# Interface edits in a nanobody designed against a PAK 3-like kinase

Target, serine/threonine-protein kinase PAK 3-like from Passeriformes (possibly a single domain): MVNIENPRTKYTELENIGSGTFGEVCRALDTATGGEVAIKKINLQGLRKKGLRVNELMVLKKNRNPNVVTCLDSYLVDEQLWLVMEYMDGGTLSDVISQTHLSEDEMAAISRECLQGLDFLHSNHVIHRDVKSCNILLGMDGSVKLGQCILG

Starting nanobody (VHH): QVQLQESGGGLVQAGGSLRLSCTASGRLSALSRMGWFRQAPGKDREFVAAIFLIINRTDNAGSVKGRFTISRDNAKNTVYLQMNSLKPEDTAVYYCAAAALRGRFDSENAKYWGQGTQVTVSS

Co-folded model of the target and the binder:
């Protein structure tokens, strides 16, 4: 279900946090709650190759799981699909690994959380093509969630 | 932006203890590490201790290992440096510092710095 309302009345864009051939990702402020969100902007041209992503989107919007990034809303704007997602304030596992070597215990804890997210997705008939460090998102509260890779 | 405010410095006798505090304000999700450096008169600024925020890992310089402990408030705005068994060699200005999310945490590259707090250990 995609909103026809203009998301720019609900969200104030703060900074670009990633980009790629399909579009951009930005950090934004939800004007009603004051909370942070991530907005992934997907060009409709790229969306036409879509099939598999629509199923993932429906699962993310319909079902909540502590190890999968929540999709809060979606909009059609300027020939783009805008996905509003919870913001993960600790960056990616790739960011952490680029700065330090993780111990066996630290990696095991992250892997355990990832496996819980995968179990959820598989139970809802979603196939996660690859689990990569750039699509494992971290929260400063210690949360670990699966999401799409946001290369920055 | 992030601003850092230190407190807790002062004069203490050798063998004594002090606790330094550093409170961060501003956009805290921009930070990877917070911690402490110190600079004695006539010397280069040196690493003391840090906490890697996302994985909650602490690291201490060898010269203070076993005597200093870095920790953070679960409310996340403040890190502490507990300094025990202080020696005259620990006399320095102590600076709180923070690294950006993808930045390096060293004396040349840390992005945010406090104003410093003096610690003096008398013999």
């Amino acid at each position: 279900m995609v909103n026809i309302e203009n998301p720019r009345t609900k969200y104030t864009e703060l900074e670009n946090i990633g980009s790629g051939t399909f579009g951009e990702v930005c950090r934004a402020l939800d004007t009603a709650t004051g909370g942070e969100v991530a907005i992934k902007k997907i060009n409709l041209q790229g969306l036409r190759k879509k099939g598999l992503r629509v199923n993932e989107l429906m699962v993310l919007k319909k079902n909540r799981n502590p190890n999968v990034v929540t999709c809060l809303d979606s909009y059609l704007v300027d020939e783009q699909l805008w996905l509003v997602m919870e913001y993960m304030d600790g960056g990616t596992l790739s960011d952490v690994i680029s700065q330090t070597h993780l111990s066996e215990d630290e990696m095991a804890a992250i892997s355990r959380e990832c496996l819980q997210g995968l179990d959820f997705l598989h139970s809802n008939h979603v196939i996660h093509r690859d689990v990569k460090s750039c699509n494992i998102l971290l929260g400063m509260d210690g949360s670990v969630k699966l999401g799409q890779c946001i290369l920055g | 932006q992030v601003q850092l405010q230190e407190s807790g410095g002062g004069l203490v006798q050798a063998g004594g203890s002090l606790r330094l505090s550093c409170t961060a304000s501003g956009r805290l999700s921009a930070l990877s590490r917070m911690g402490w450096f110190r600079q004695a008169p006539g010397k280069d600024r040196e690493f003391v201790a840090a906490i890697f925020l996302i994985i909650n890992r602490t690291d201490n310089a060898g010269s203070v290992k076993g005597r200093f402990t870095i920790s953070r408030d679960n409310a996340k705005n403040t890190v502490y440096l507990q300094m025990n068994s202080l020696k005259p060699e620990d006399t320095a200005v102590y600076y709180c510092a923070a690294a950006a999310l993808r930045g390096r945490f060293d004396s040349e590259n840390a992005k945010y710095w406090g104003q410093g707090t003096q610690v003096t250990v008398s013999s």

The site comprised target residues in strands (E15, R27, L138, G139), helices (D95, V96, S98, Q99, E106) and loops (Y87, D89–G91, T100–S103, M140, D141). Initially, the binder's CDR1 lay against target E15, R27, Y87 and D89, CDR2 covered a largely nonpolar patch around V96, L102 and L138, and CDR3 met D95 and Q99.

All structures and binding effects described here were computed, not measured. Numbering is sequential along each chain and follows no antibody scheme. Each mutant was made from, and compared with, the best design so far, called the template.

## S29K

The sequence containing S29K was predicted to bind more loosely. Binder S29, in CDR1, had rested against target D89. Although lysine could in principle pair with that acid, the mutant had no reliable pose, perhaps because the position lacked room for a long side chain.

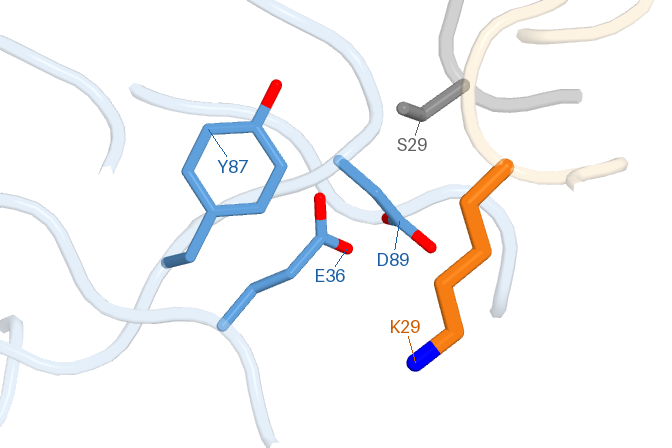
S29K near target E36, Y87 and D89, with the old side chain gray, the new one orange and target residues blue. Here and below, any dashes link polar atoms that lie close in one sampled model; the description keeps to bonds found in a majority of the models.

## R57L

Applied to the template, R57L disfavored predicted binding. Binder R57, in CDR2, had formed a salt bridge with target E106 and hydrogen bonds to T100 and the H101 backbone. A leucine side chain could supply none of these, and the mutant was not placed with confidence.

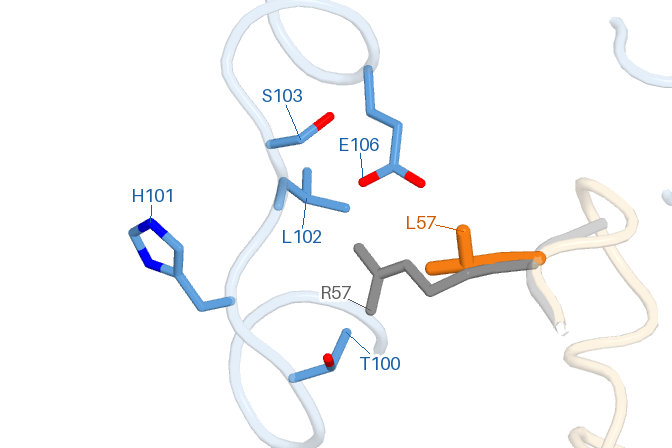
R57L laid onto the template's pose, beside target T100, H101 and E106.

## R57H

Modelling R57H suggested poorer binding, with no dependable pose. Histidine can form hydrogen bonds, but being shorter and mostly neutral, it probably could not replace arginine's pairing with target E106.

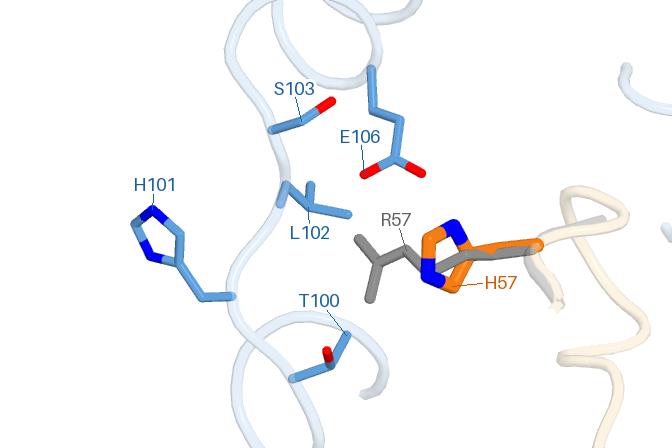
R57H superimposed on the template's pose, near target T100, H101 and E106.

## R57M

For the R57M mutant, the interface was computed to bind worse, and its geometry was uncertain. Methionine offered a flexible chain without arginine's charge or hydrogen-bond donors, suggesting that reach toward target T100 and E106 was not enough.

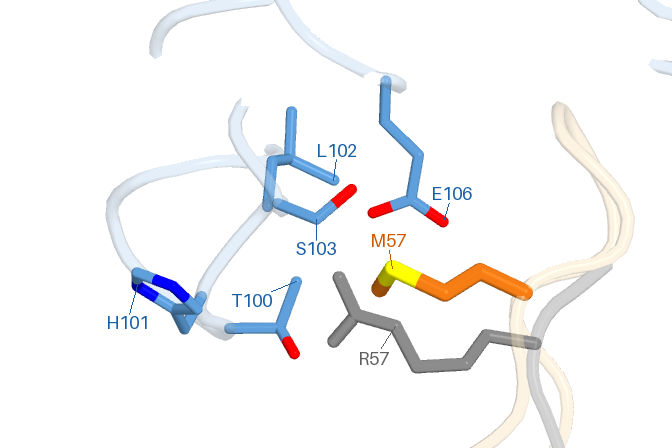
R57M beside target T100–S103 and E106.

## F52Q

The sequence containing F52Q was expected to bind less tightly. The ring of binder F52, in CDR2, had lain across target V96, Q99 and T100. Glutamine gave no convincing pose, plausibly because a flexible amide substituted poorly for that broad nonpolar face.

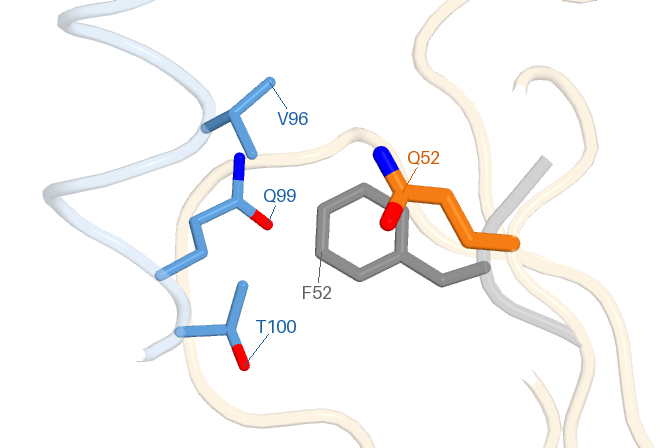
F52Q laid onto the template's pose, against target V96, Q99 and T100.

## R57Y

Introduced into the template, R57Y was predicted to disfavor binding. No reliable arrangement emerged. Tyrosine's hydroxyl can donate a hydrogen bond, but its rigid, neutral ring presumably suited target E106 and the H101 backbone less well than arginine did.

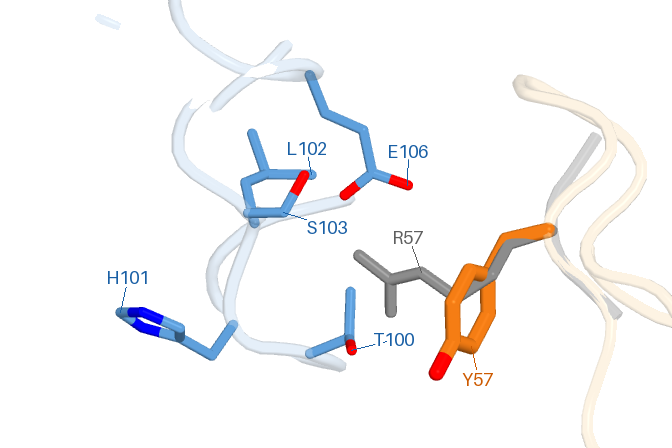
R57Y overlaid on the template's pose, with target T100, H101 and E106.

## L101N

The calculation for L101N pointed to poorer binding. Binder L101, in CDR3, had hydrogen-bonded to target Q99 through its own backbone, which asparagine could also have done. The mutant's placement was uncertain, and the contacts did not explain the decline.

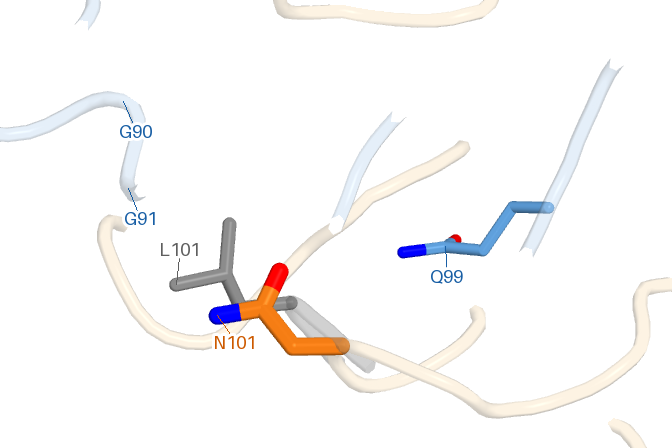
L101N near target G90, G91 and Q99.

## S29V

For the S29V mutant, predicted binding was worse, and no pose could be trusted. Valine put a branched, nonpolar group where serine had touched target D89. As with lysine, added bulk may have been the difficulty, as may loss of the hydroxyl.

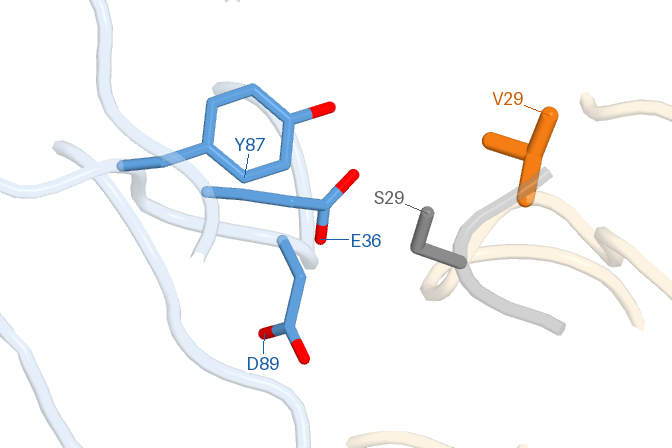
S29V laid onto the template's pose, near target E36, Y87 and D89.

## I55Y

The sequence containing I55Y was modelled as binding more loosely. Binder I55, in CDR2, had made nonpolar contact with target L102. The mutant lacked a well-defined pose, and a larger ring with a polar tip may have fitted this patch poorly.

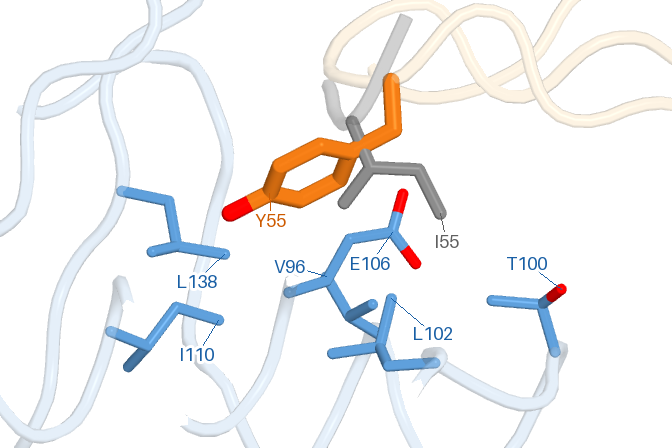
I55Y among target V96, L102, E106, I110 and L138.

## R57K

On the template, R57K weakened predicted binding and left the pose in doubt. Because lysine kept the positive charge, the result suggested that arginine's longer reach and guanidinium group were needed to engage target T100, H101 and E106 together.

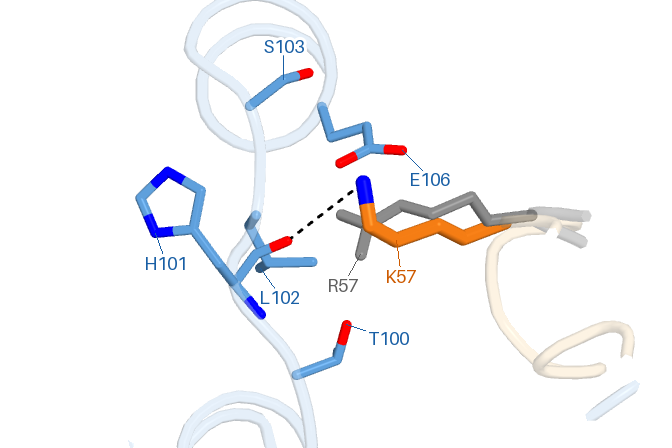
R57K beside target T100, H101 and E106.

## R102G

Modelling R102G indicated poorer binding, without a credible pose. Binder R102, in CDR3, had leaned on target D95 and formed a salt bridge with it. Glycine removed the side chain responsible and may also have loosened the loop.

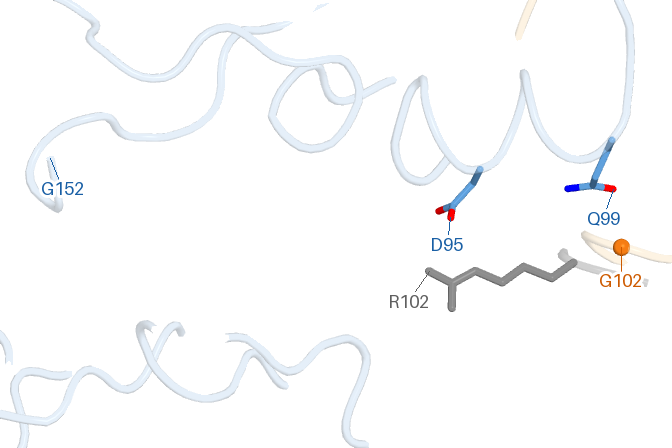
R102G near target D95, Q99 and G152.

## R27W

For the R27W mutant, the interface was predicted to bind about as well as before. Binder R27, in CDR1, had made a salt bridge with target E15 and a hydrogen bond to Y87, while lying against the target's own, like-charged R27. Tryptophan instead rested on target E15 and R27. This packing and the relief of repulsion may have offset the lost polar bonds. The starting design remained the template.

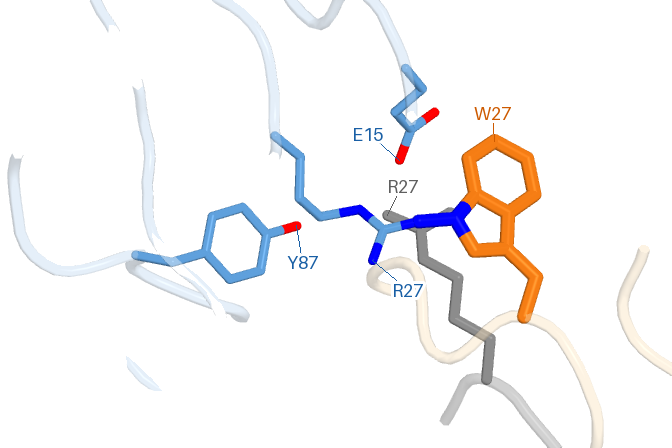
Binder edit R27W beside target E15, R27 and Y87.

## I54V

The sequence containing I54V was predicted to bind more tightly and became the template. Binder I54, in CDR2, had touched target G90, L138, G139 and M140, and valine kept all but G139. The smaller side chain may have let the loop seat more comfortably, though the contacts alone did not account for the gain.

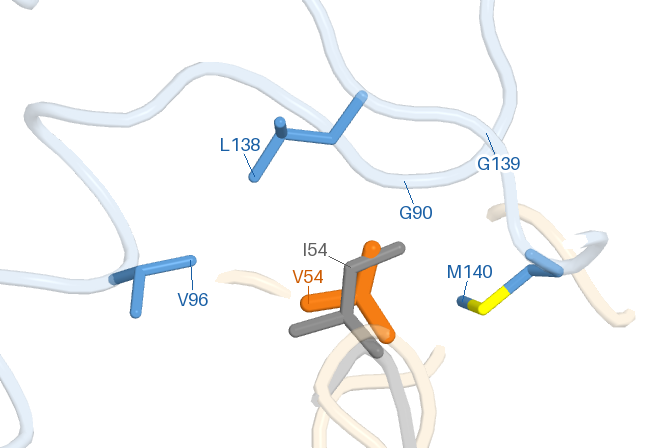
I54V against target G90, L138, G139 and M140.

## L101R

Applied to the I54V template, L101R favored predicted binding and was carried forward. In this template, binder L101 had only grazed target G90, G91 and D95. Arginine hydrogen-bonded to the backbone of target D89 and G90, where carbonyl oxygens would suit its donors. That apparently outweighed a lost contact between binder V54 and target M140.

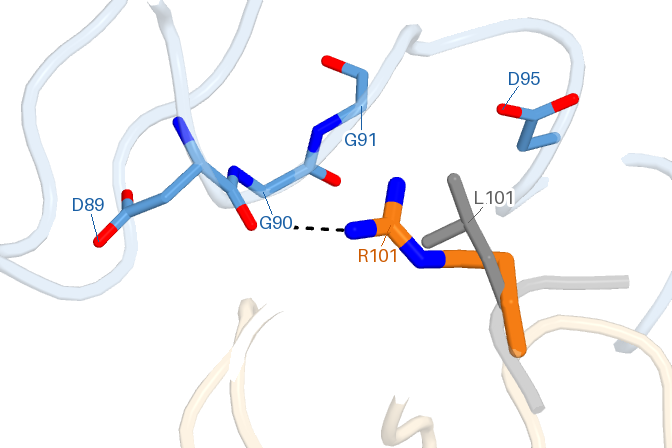
L101R near target D89, G90, G91 and D95.

## I55L

Modelling I55L suggested better binding, and the edit joined I54V+L101R in the template. Leucine retained isoleucine's contact with target L102 and also reached V96. Moving the branch point outward, at the same size, probably improved the nonpolar fit.

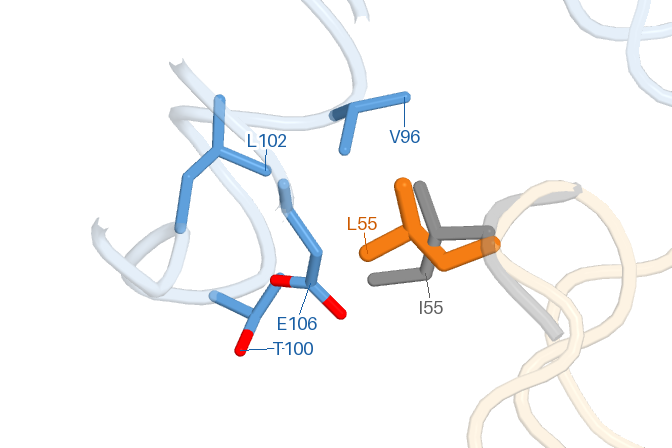
I55L among target V96, T100, L102 and E106.

## R101L

For the R101L mutant, the interface was computed to bind worse, so arginine stayed. In the current template, binder R101 had a hydrogen bond to the target D89 backbone and a salt bridge with D95, whereas leucine merely lay against D95. Elsewhere, binder R33 gained a hydrogen bond to target Q99, and binder N74 lost contact with target M140. The reversal supported the inference that arginine's polar bonds mattered here.

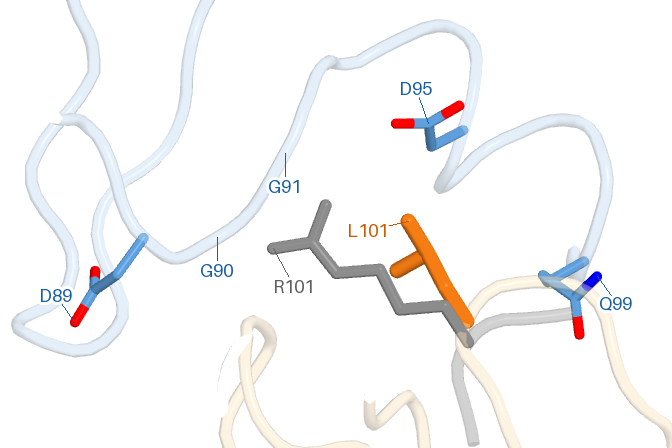
R101L near target D89, G90, D95 and Q99.

## L55H

The sequence containing L55H was predicted to bind far more loosely and was not kept. Binder L55 had nestled against target V96 and L102, while the mutant could not be positioned reliably. Burying a polar ring against these aliphatic side chains was probably costly, consistent with the tyrosine result.

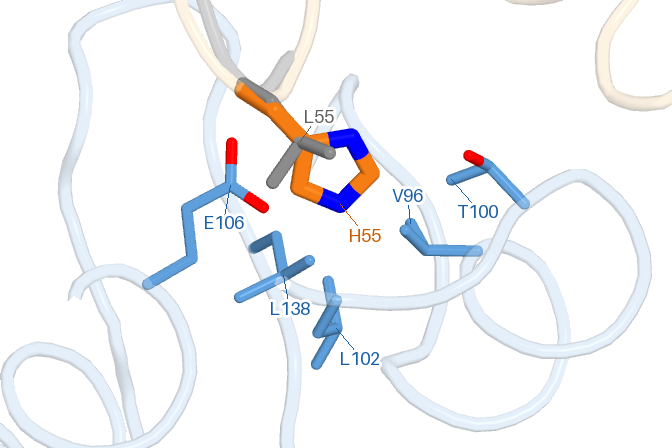
L55H laid onto the template's pose, among target V96, L102, E106 and L138.

## I54V+I55L+L101R

The best design carried I54V+I55L+L101R. It was predicted to bind far better than the starting nanobody, although confidence in its modelled interface was moderate.

Final sequence: QVQLQESGGGLVQAGGSLRLSCTASGRLSALSRMGWFRQAPGKDREFVAAIFLVLNRTDNAGSVKGRFTISRDNAKNTVYLQMNSLKPEDTAVYYCAAAARRGRFDSENAKYWGQGTQVTVSS

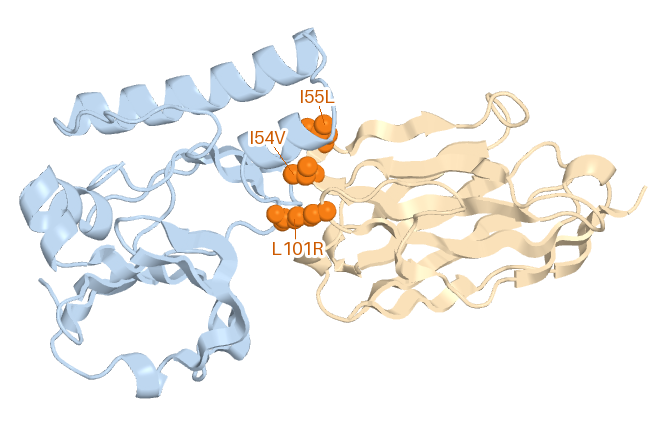
The whole final complex, with the target pale blue, the binder pale orange and the I54V+I55L+L101R side chains as orange spheres.

## What the predictions favored

On the target's nonpolar patch, the predictions favored closely fitted hydrophobic side chains from CDR2: aromatic F52 across target V96, Q99 and T100, compact V54 against G90 and L138, and aliphatic L55 against V96 and L102. Binder L53 and framework residues R72 and N74 also met target M140, but were not varied.

Around that patch, they favored arginines facing acids and backbone groups. Binder R57 engaged target E106, T100 and H101, binder R101 engaged target D95 and the D89 backbone, and binder R102 also paired with D95. In CDR1, small, polar S29 suited target Y87 and D89, while binder position 27 accepted arginine or tryptophan about equally.

The changes to avoid in the binder, according to the predictions, were bulkier residues at 29, a polar amide at 52, polar rings at 55, leucine or asparagine at 101, glycine at 102, and every tested replacement of R57, even charge-preserving lysine.